# Minibinder changes against a HIT domain-containing protein

A phenylalanine in a loop marks the binding site on this HIT domain-containing protein from Bacteria candidate phyla. The site also takes in several isoleucines, a loop proline and a lysine on a helix.

Target sequence: MCIFCKIISGEIPSYKIWENDKFIAILDIFPNCKGQTLLIPKKHYESDLFNIHDKELYKDVILATDDVVQLLKAKLNVQRVGMIMEGMGVNHLHIKLYPMHGIEEDWKQNIGGEQVFFEEYPGYLTTEIGEQADFQDLANIQRQIKE

Starting minibinder, 94 residues: SSNSRIRRRIKRMAIMIYEFEGEPKIAVVIRVRDENGNVQTKYAVAPSDDYDKLLEALKEEFDDEDAEDVLEIVKEAIEEHGLELGQSVGLNFN

Backbone model:
Amino acid sequence: MCIFCKIISGEIPSYKIWENDKFIAILDIFPNCKGQTLLIPKKHYESDLFNIHDKELYKDVILATDDVVQLLKAKLNVQRVGMIMEGMGVNHLHIKLYPMHGIEEDWKQNIGGEQVFFEEYPGYLTTEIGEQADFQDLANIQRQIKE
Amino acid sequence: SSNSRIRRRIKRMAIMIYEFEGEPKIAVVIRVRDENGNVQTKYAVAPSDDYDKLLEALKEEFDDEDAEDVLEIVKEAIEEHGLELGQSVGLNFN
């Protein structure tokens, strides 16, 4: 039985901040930013949303995400919240929400300073960018995908 | 050992002592690197005063030697932090 199922049943405690009939939102107990949140369906789905092939679930996830994002913005005084689905830590569908502290209301370009490229998944995702791609490599990849 | 192999593979541990349906419980949530370098989340739940049952739960997630070493880390943390019902502690490794 997965840890999120036990959290939903109450067998393992959590810091719940929001709930509706289908979802719970809890604070991550291993956060990398203040208020990092997990949005979790009460029903056990495996962690790859797009392998479930349930269009109503896709809609429910996005709508629940919006409710939680507005709550985080209001209560933590943040202007933006990042949304990530990764799913490699626990095989129960969950959406990670990251309050973006220190971001002003007016949009300004903000690109991190580290350049990264991974041949293989390193155990996490990042939005850091890499060097400009070789355009012939892009053409080859495009051809492969369109074939 | 004092420098157990499992201690070097653990990244984070959360220990929570709480009440569920009138019974005091302990939950241990562990982020640990497996032999392939991938970080996994493992957990164990038991009555808070029953370390034998906690060890049994840990053995479902770890081999016997590692489970015993994890239990000793939990015991040490409870004593060091004076952890009581309704409290929790997070431990960072590496």
């Amino acid at each position: 039985m997965c840890i999120f199922c036990k959290i939903i049943s109450g067998e393992i405690p959590s810091y719940k901040i929001w709930e509706n009939d289908k979802f719970i939102a809890i604070l991550d107990i291993f956060p990398n930013c203040k208020g990092q949140t997990l949005l979790i369906p009460k029903k056990h789905y495996e962690s790859d949303l797009f392998n479930i092939h349930d269009k109503e679930l896709y809609k429910d996830v996005i709508l629940a995400t919006d409710d939680v994002v507005q709550l985080l913005k209001a209560k933590l005084n943040v202007q933006r919240v990042g949304m990530i689905m990764e799913g490699m830590g626990v095989n129960h569908l969950h959406i990670k929400l990251y309050p973006m502290h220190g971001i002003e209301e007016d949009w300004k370009q903000n690109i991190g300073g580290e350049q990264v490229f991974f041949e293989e998944y390193p155990g996490y995702l990042t939005t850091e960018i890499g060097e400009q791609a070789d355009f012939q490599d892009l053409a080859n990849i495009q051809r492969q995908i369109k074939e | 050992s004092s420098n157990s192999r499992i201690r070097r593979r653990i990244k984070r541990m959360a220990i929570m002592i709480y009440e569920f349906e009138g019974e005091p419980k302990i939950a241990v949530v562990i982020r640990v690197r497996d032999e392939n370098g991938n970080v996994q989340t493992k957990y164990a739940v038991a009555p808070s005063d029953d370390y034998d049952k906690l060890l049994e739960a840990l053995k479902e997630e770890f081999d016997d030697e590692d489970a015993e070493d994890v239990l000793e880390i939990v015991k040490e943390a409870i004593e060091e932090h004076g952890l009581e019902l309704g409290q929790s502690v997070g431990l960072n490794f590496n």

All structures and binding outcomes here are computed, not measured. Each candidate is built on the template, the best design so far, and compared with it.

## Y18H + Y43D

Under Y18H + Y43D, predicted affinity goes up. On binder strand 1, His18 keeps the tyrosine's hydrogen bond to the backbone of target Glu11 but gives up target Ile12. On strand 3, Asp43 trades a hydrogen bond to the backbone of target Met1 for a salt bridge with target Lys6. Binder Ala27, Val29 and Val45 also gain contacts. The charge pairing plausibly helps, though neither change is tested alone. Both enter the template.

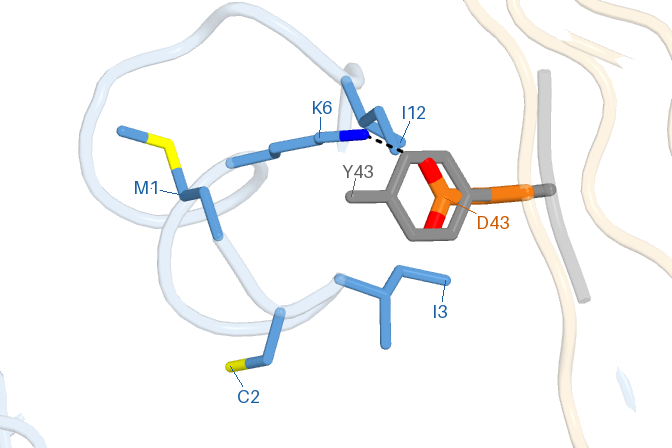
Y43D, with the old side chain gray, the new one orange, and target Met1, Cys2, Ile3, Lys6 and Ile12 blue. The close-ups each come from a single predicted structure, whose polar contacts are dashed; the text goes by what most predictions agree on, which may be fewer bonds.

## R12M + H18Q + V29M

Once R12M + H18Q + V29M is introduced, the design becomes a far weaker binder in the prediction. In the template, Arg12 on strand 1 lies against target Phe30, His18 bonds to target Glu11, and Val29 on strand 2 meets target Ile3, Ile29 and Phe30. The candidate cannot be placed reliably, so contacts cannot explain the loss. The template stays.

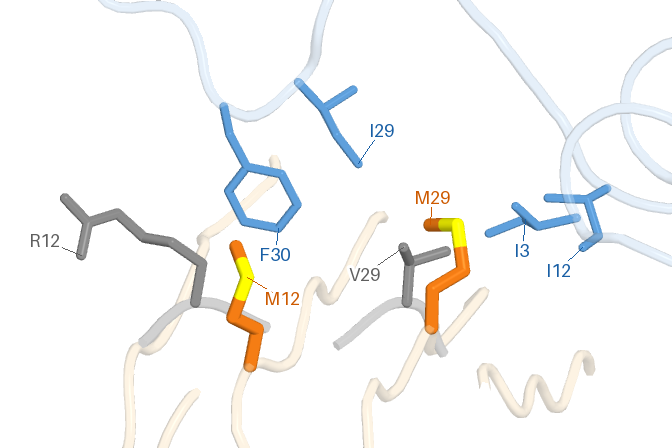
V29M and R12M, with target Ile3, Ile12, Ile29 and Phe30.

## R31I + D43L

Computationally, the binder carrying R31I + D43L binds much less favorably than the template. Arg31 on binder strand 2 normally rests on target Phe30, and leucine cannot replace Asp43's salt bridge to target Lys6. The lost charge is a reasonable suspect, but there is no dependable pose to check. Neither change is kept.

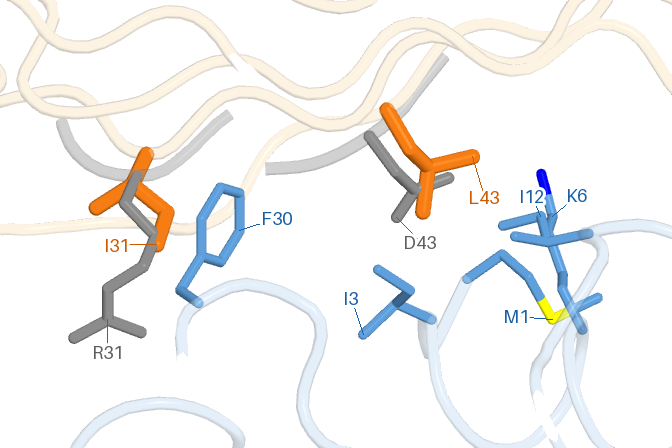
D43L and R31I, with target Ile3, Lys6, Ile12 and Phe30.

## M16W

If M16W is made, binding is expected to be far better. Met16 on binder strand 1 contacts only target Pro13, whereas tryptophan also reaches target Ile29. Binder Val29 gains target Ile12, while binder Ala14 loses target Phe30. The broad, rigid indole probably covers this nonpolar patch better than a flexible methionine. Trp16 joins the template.

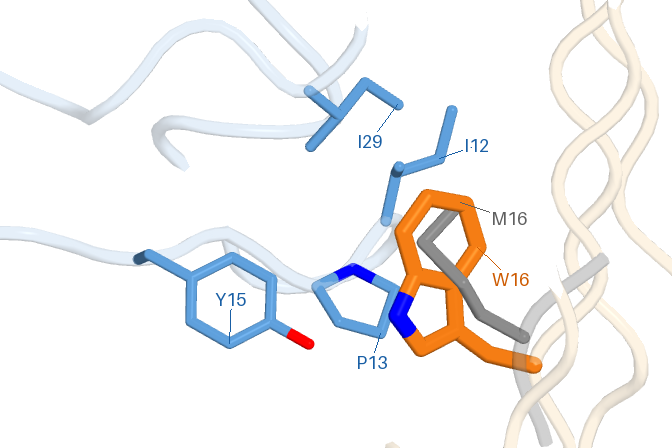
M16W, with target Ile12, Pro13, Tyr15 and Ile29.

## R31A + N38R

R31A + N38R hardly moves predicted binding. Binder Ala31 still meets target Phe30, as the arginine does. On strand 3, Asn38 has no lasting contact, and its replacement only grazes target Tyr121 and Gly123, apparently too lightly to matter. The template is unchanged.

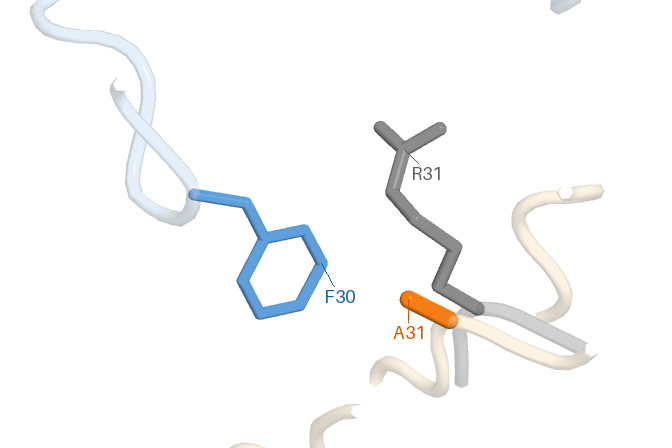
R31A, with target Phe30.

## Q40N

Under Q40N, modelled affinity holds steady. Gln40 on binder strand 3 just brushes target Gly89, and the shorter asparagine makes no persistent contact. The position seems peripheral, and Gln40 stays.

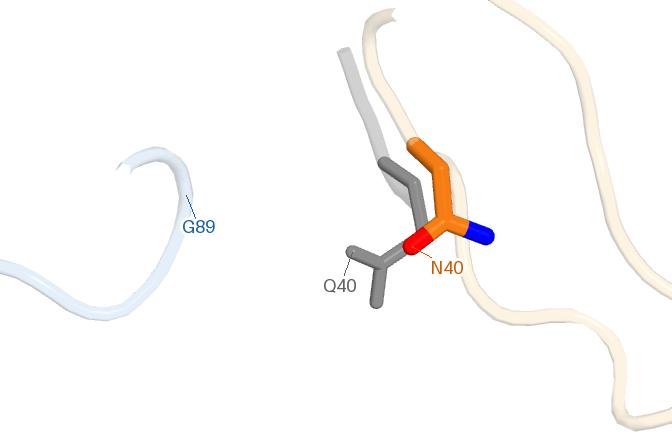
Q40N, with target Gly89.

## R31A

With R31A alone, the binder is predicted to be neither tighter nor weaker. Both side chains contact target Phe30, which suggests that arginine's length and charge add little here. The template keeps Arg31.

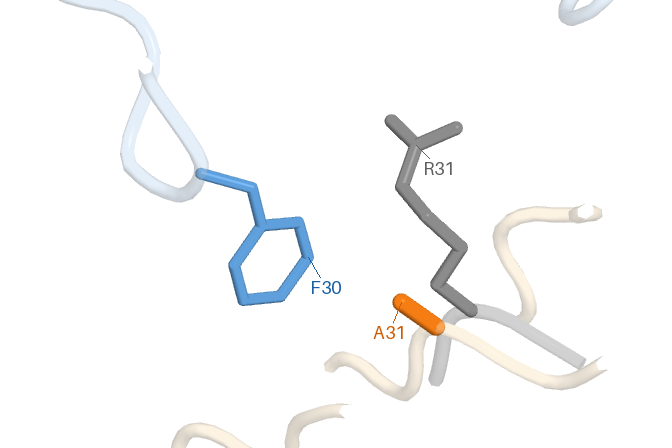
R31A beside target Phe30.

## R12G + R31A + T41I

Computationally, the binder carrying R12G + R31A + T41I binds more favorably than the template. Binder Gly12 nearly lets go of target Phe30, while Ala31 stays against it. On strand 3, Thr41 only skims target Ile3 and Val90, but Ile41 settles against Phe30. A nonpolar branch suits that aromatic ring, although removing Arg12 or the combination itself could also explain the gain. All three changes are carried forward.

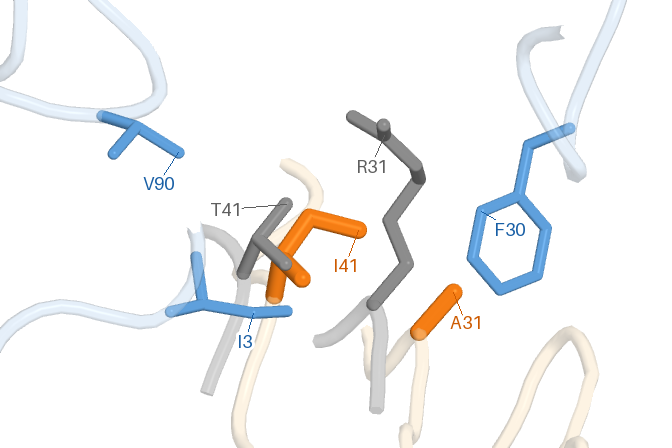
T41I and R31A, with target Ile3, Phe30 and Val90.

## H18S + A31P

If H18S + A31P is made, binding is expected to be far poorer. Binder Ser18 loses the hydrogen bond to target Glu11 and scarcely reaches Pro13. Binder Pro31 contacts target Phe30 and Ile129, but Val29 loses target Ile29 and Ile41 loses Phe30. Serine may be too short, and proline, lacking a backbone NH, may distort strand 2. Both are set aside.

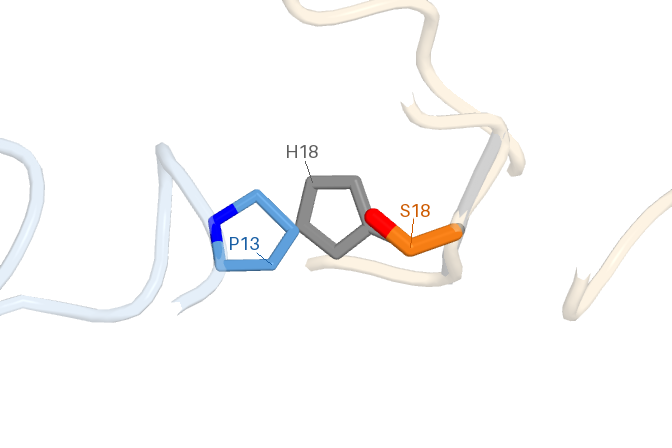
H18S with target Pro13, the old binder laid onto the new pose.

## F20W + I41M

F20W + I41M impairs predicted binding. Phe20 on binder strand 1 lies over target Gly10 and Glu11, and tryptophan extends to Ser9 as well. Binder Met41 keeps the contact with target Phe30. The contacts do not explain the decline, and the template stands.

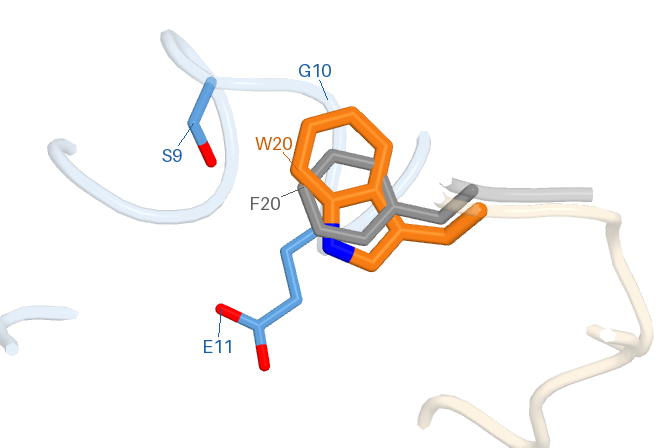
F20W, with target Ser9, Gly10 and Glu11.

## H18F

Under H18F, computed affinity goes down. Binder Phe18 still rests on target Glu11 and Pro13, but its ring has no polar atom to bond with the Glu11 backbone. Binder Val45 also loses Glu11. This single change suggests that the hydrogen bond adds something beyond ring packing. His18 stays.

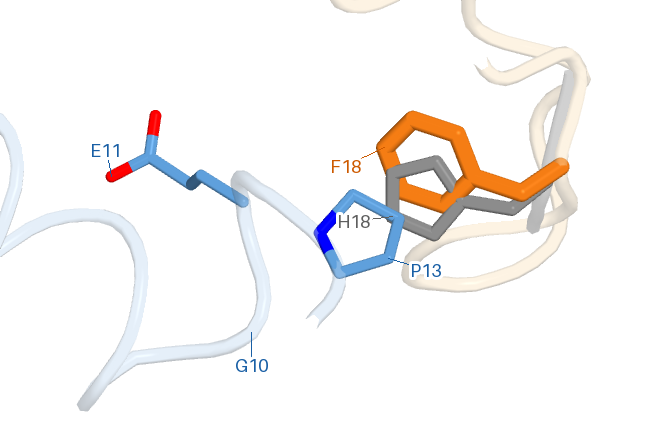
H18F, with target Gly10, Glu11 and Pro13.

## F20T

Once F20T is introduced, the modelled binder becomes much weaker. Thr20 forms a hydrogen bond to the backbone of target Gly10 but gives up the ring's packing over Gly10 and Glu11. Binder Asp43 gains some packing against target Lys6. Covering the loop appears to be worth more than these additions, so Phe20 remains.

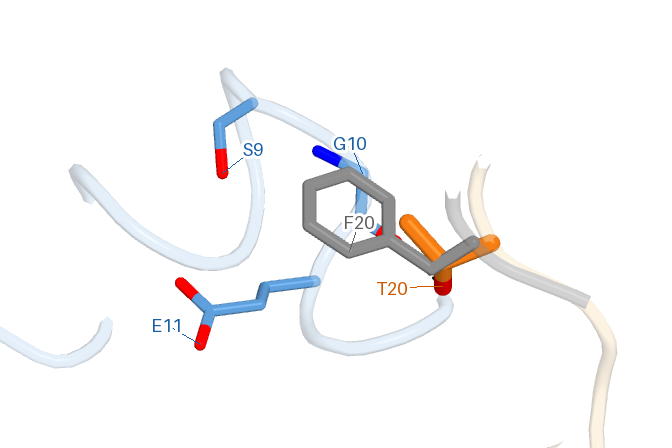
F20T, with target Ser9, Gly10 and Glu11.

## V29P + D43E + S88V

Computationally, the binder carrying V29P + D43E + S88V binds less favorably than the template. Binder Pro29 keeps target Ile29 but loses Ile3, Ile12 and Phe30. Glu43 preserves the salt bridge to target Lys6. Position 88 on strand 4 only brushes target Tyr15 either way, while binder Trp16 gains contact with that tyrosine. Lost nonpolar packing at binder position 29 is the likeliest cause, though it is not isolated. None of the changes is kept.

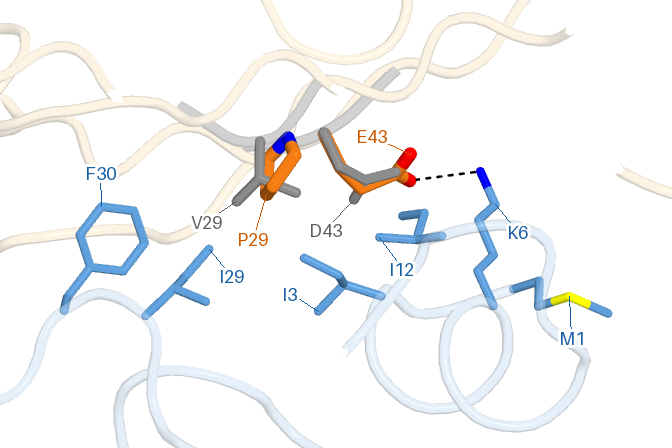
D43E and V29P, with target Ile3, Lys6, Ile12, Ile29 and Phe30.

## D43G

If D43G is made, predicted binding is far poorer. Binder Asp43 pairs with target Lys6 and sits against Ile3 and Ile12, whereas glycine retains only a faint touch on Ile3. The loss of charge and packing probably matters, and glycine may also loosen the strand. Asp43 stays.

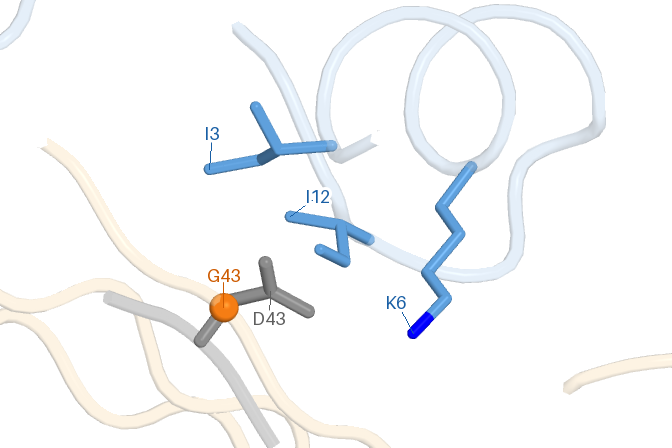
D43G, with target Ile3, Lys6 and Ile12.

## W16A + F20Y + V45I

W16A + F20Y + V45I sharply impairs modelled binding. In this template Trp16 covers target Ile12 and Pro13, and alanine reaches only Pro13. Binder Tyr20 keeps target Gly10 and Glu11, and Ile45 on strand 3 keeps target Glu11 and Ile12. Losing the indole is the probable cause, in line with M16W, but the other changes may contribute. The template is retained.

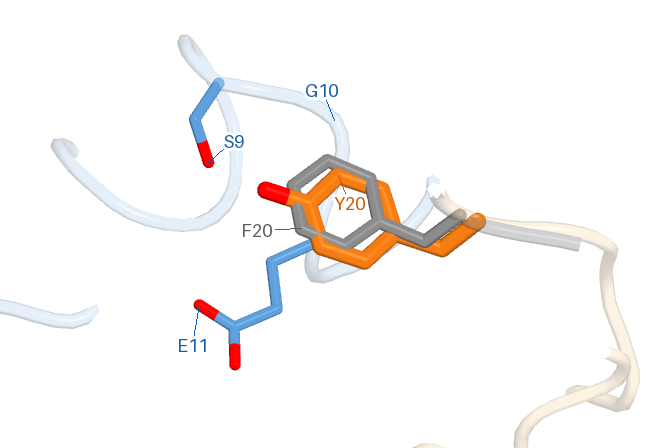
F20Y, with target Ser9, Gly10 and Glu11.

## F20Q

Under F20Q, predicted affinity goes down. Binder Gln20 still contacts target Gly10 and Glu11 and adds a hydrogen bond to the Ser9 backbone, while binder Asp43 gains packing on target Lys6. Glutamine costs less than threonine, perhaps because it still covers the loop, but phenylalanine's flat ring seems to fit better. Phe20 stays.

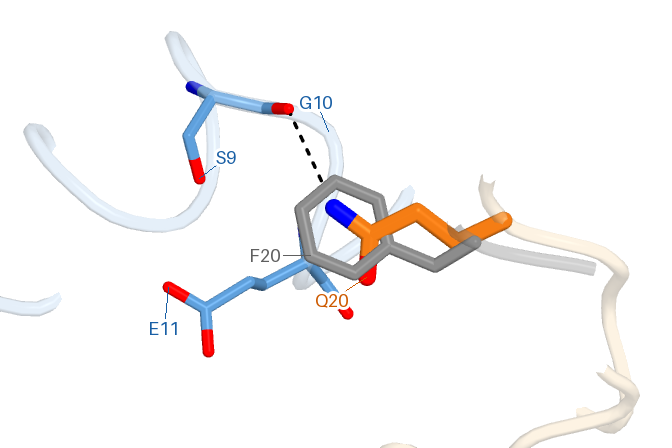
F20Q, with target Ser9, Gly10 and Glu11.

## The resulting design

The best design carries R12G + M16W + Y18H + R31A + T41I + Y43D. It is predicted to bind far better than the start, with a confidently modelled interface.

Final sequence: SSNSRIRRRIKGMAIWIHEFEGEPKIAVVIAVRDENGNVQIKDAVAPSDDYDKLLEALKEEFDDEDAEDVLEIVKEAIEEHGLELGQSVGLNFN

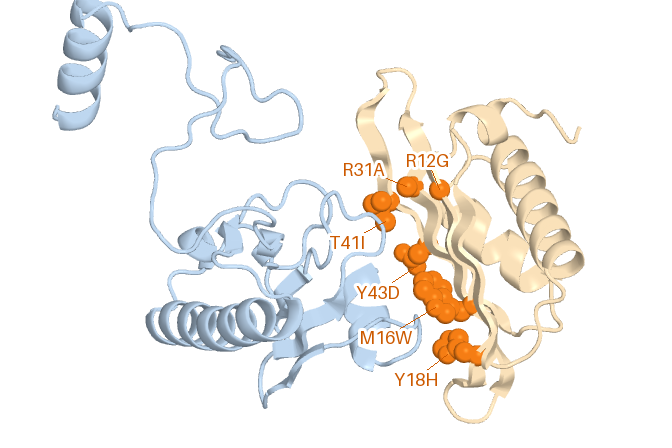
The whole final complex, with the target pale blue, the binder pale orange and side chains that differ from the start as orange spheres.

## What the target wants

Along binder strand 1, the predictions favor rings over the target loop from Gly10 to Pro13: tryptophan at 16, histidine at 18 to pack and bond to the Glu11 backbone, and phenylalanine at 20. On strand 3 they favor an acidic side chain at 43, with aspartate the best supported, opposite target Lys6.

Compact nonpolar side chains complete the modelled interface. Binder Val29 spans the target's isoleucines and Phe30, Ala27 and Val45 meet target Ile12, and Ala31 and Ile41 meet target Phe30. The arginines at binder positions 12 and 31 appear dispensable, and the changes tried at 38 and 40 have little effect.

The predictions disfavor stripping the side chain from 43, removing the hydrogen bond at 18, or trading the ring at 20 for a small or flexible polar group. Alanine at 16 and prolines in strand 2 also look unfavorable, although they appear only alongside other changes.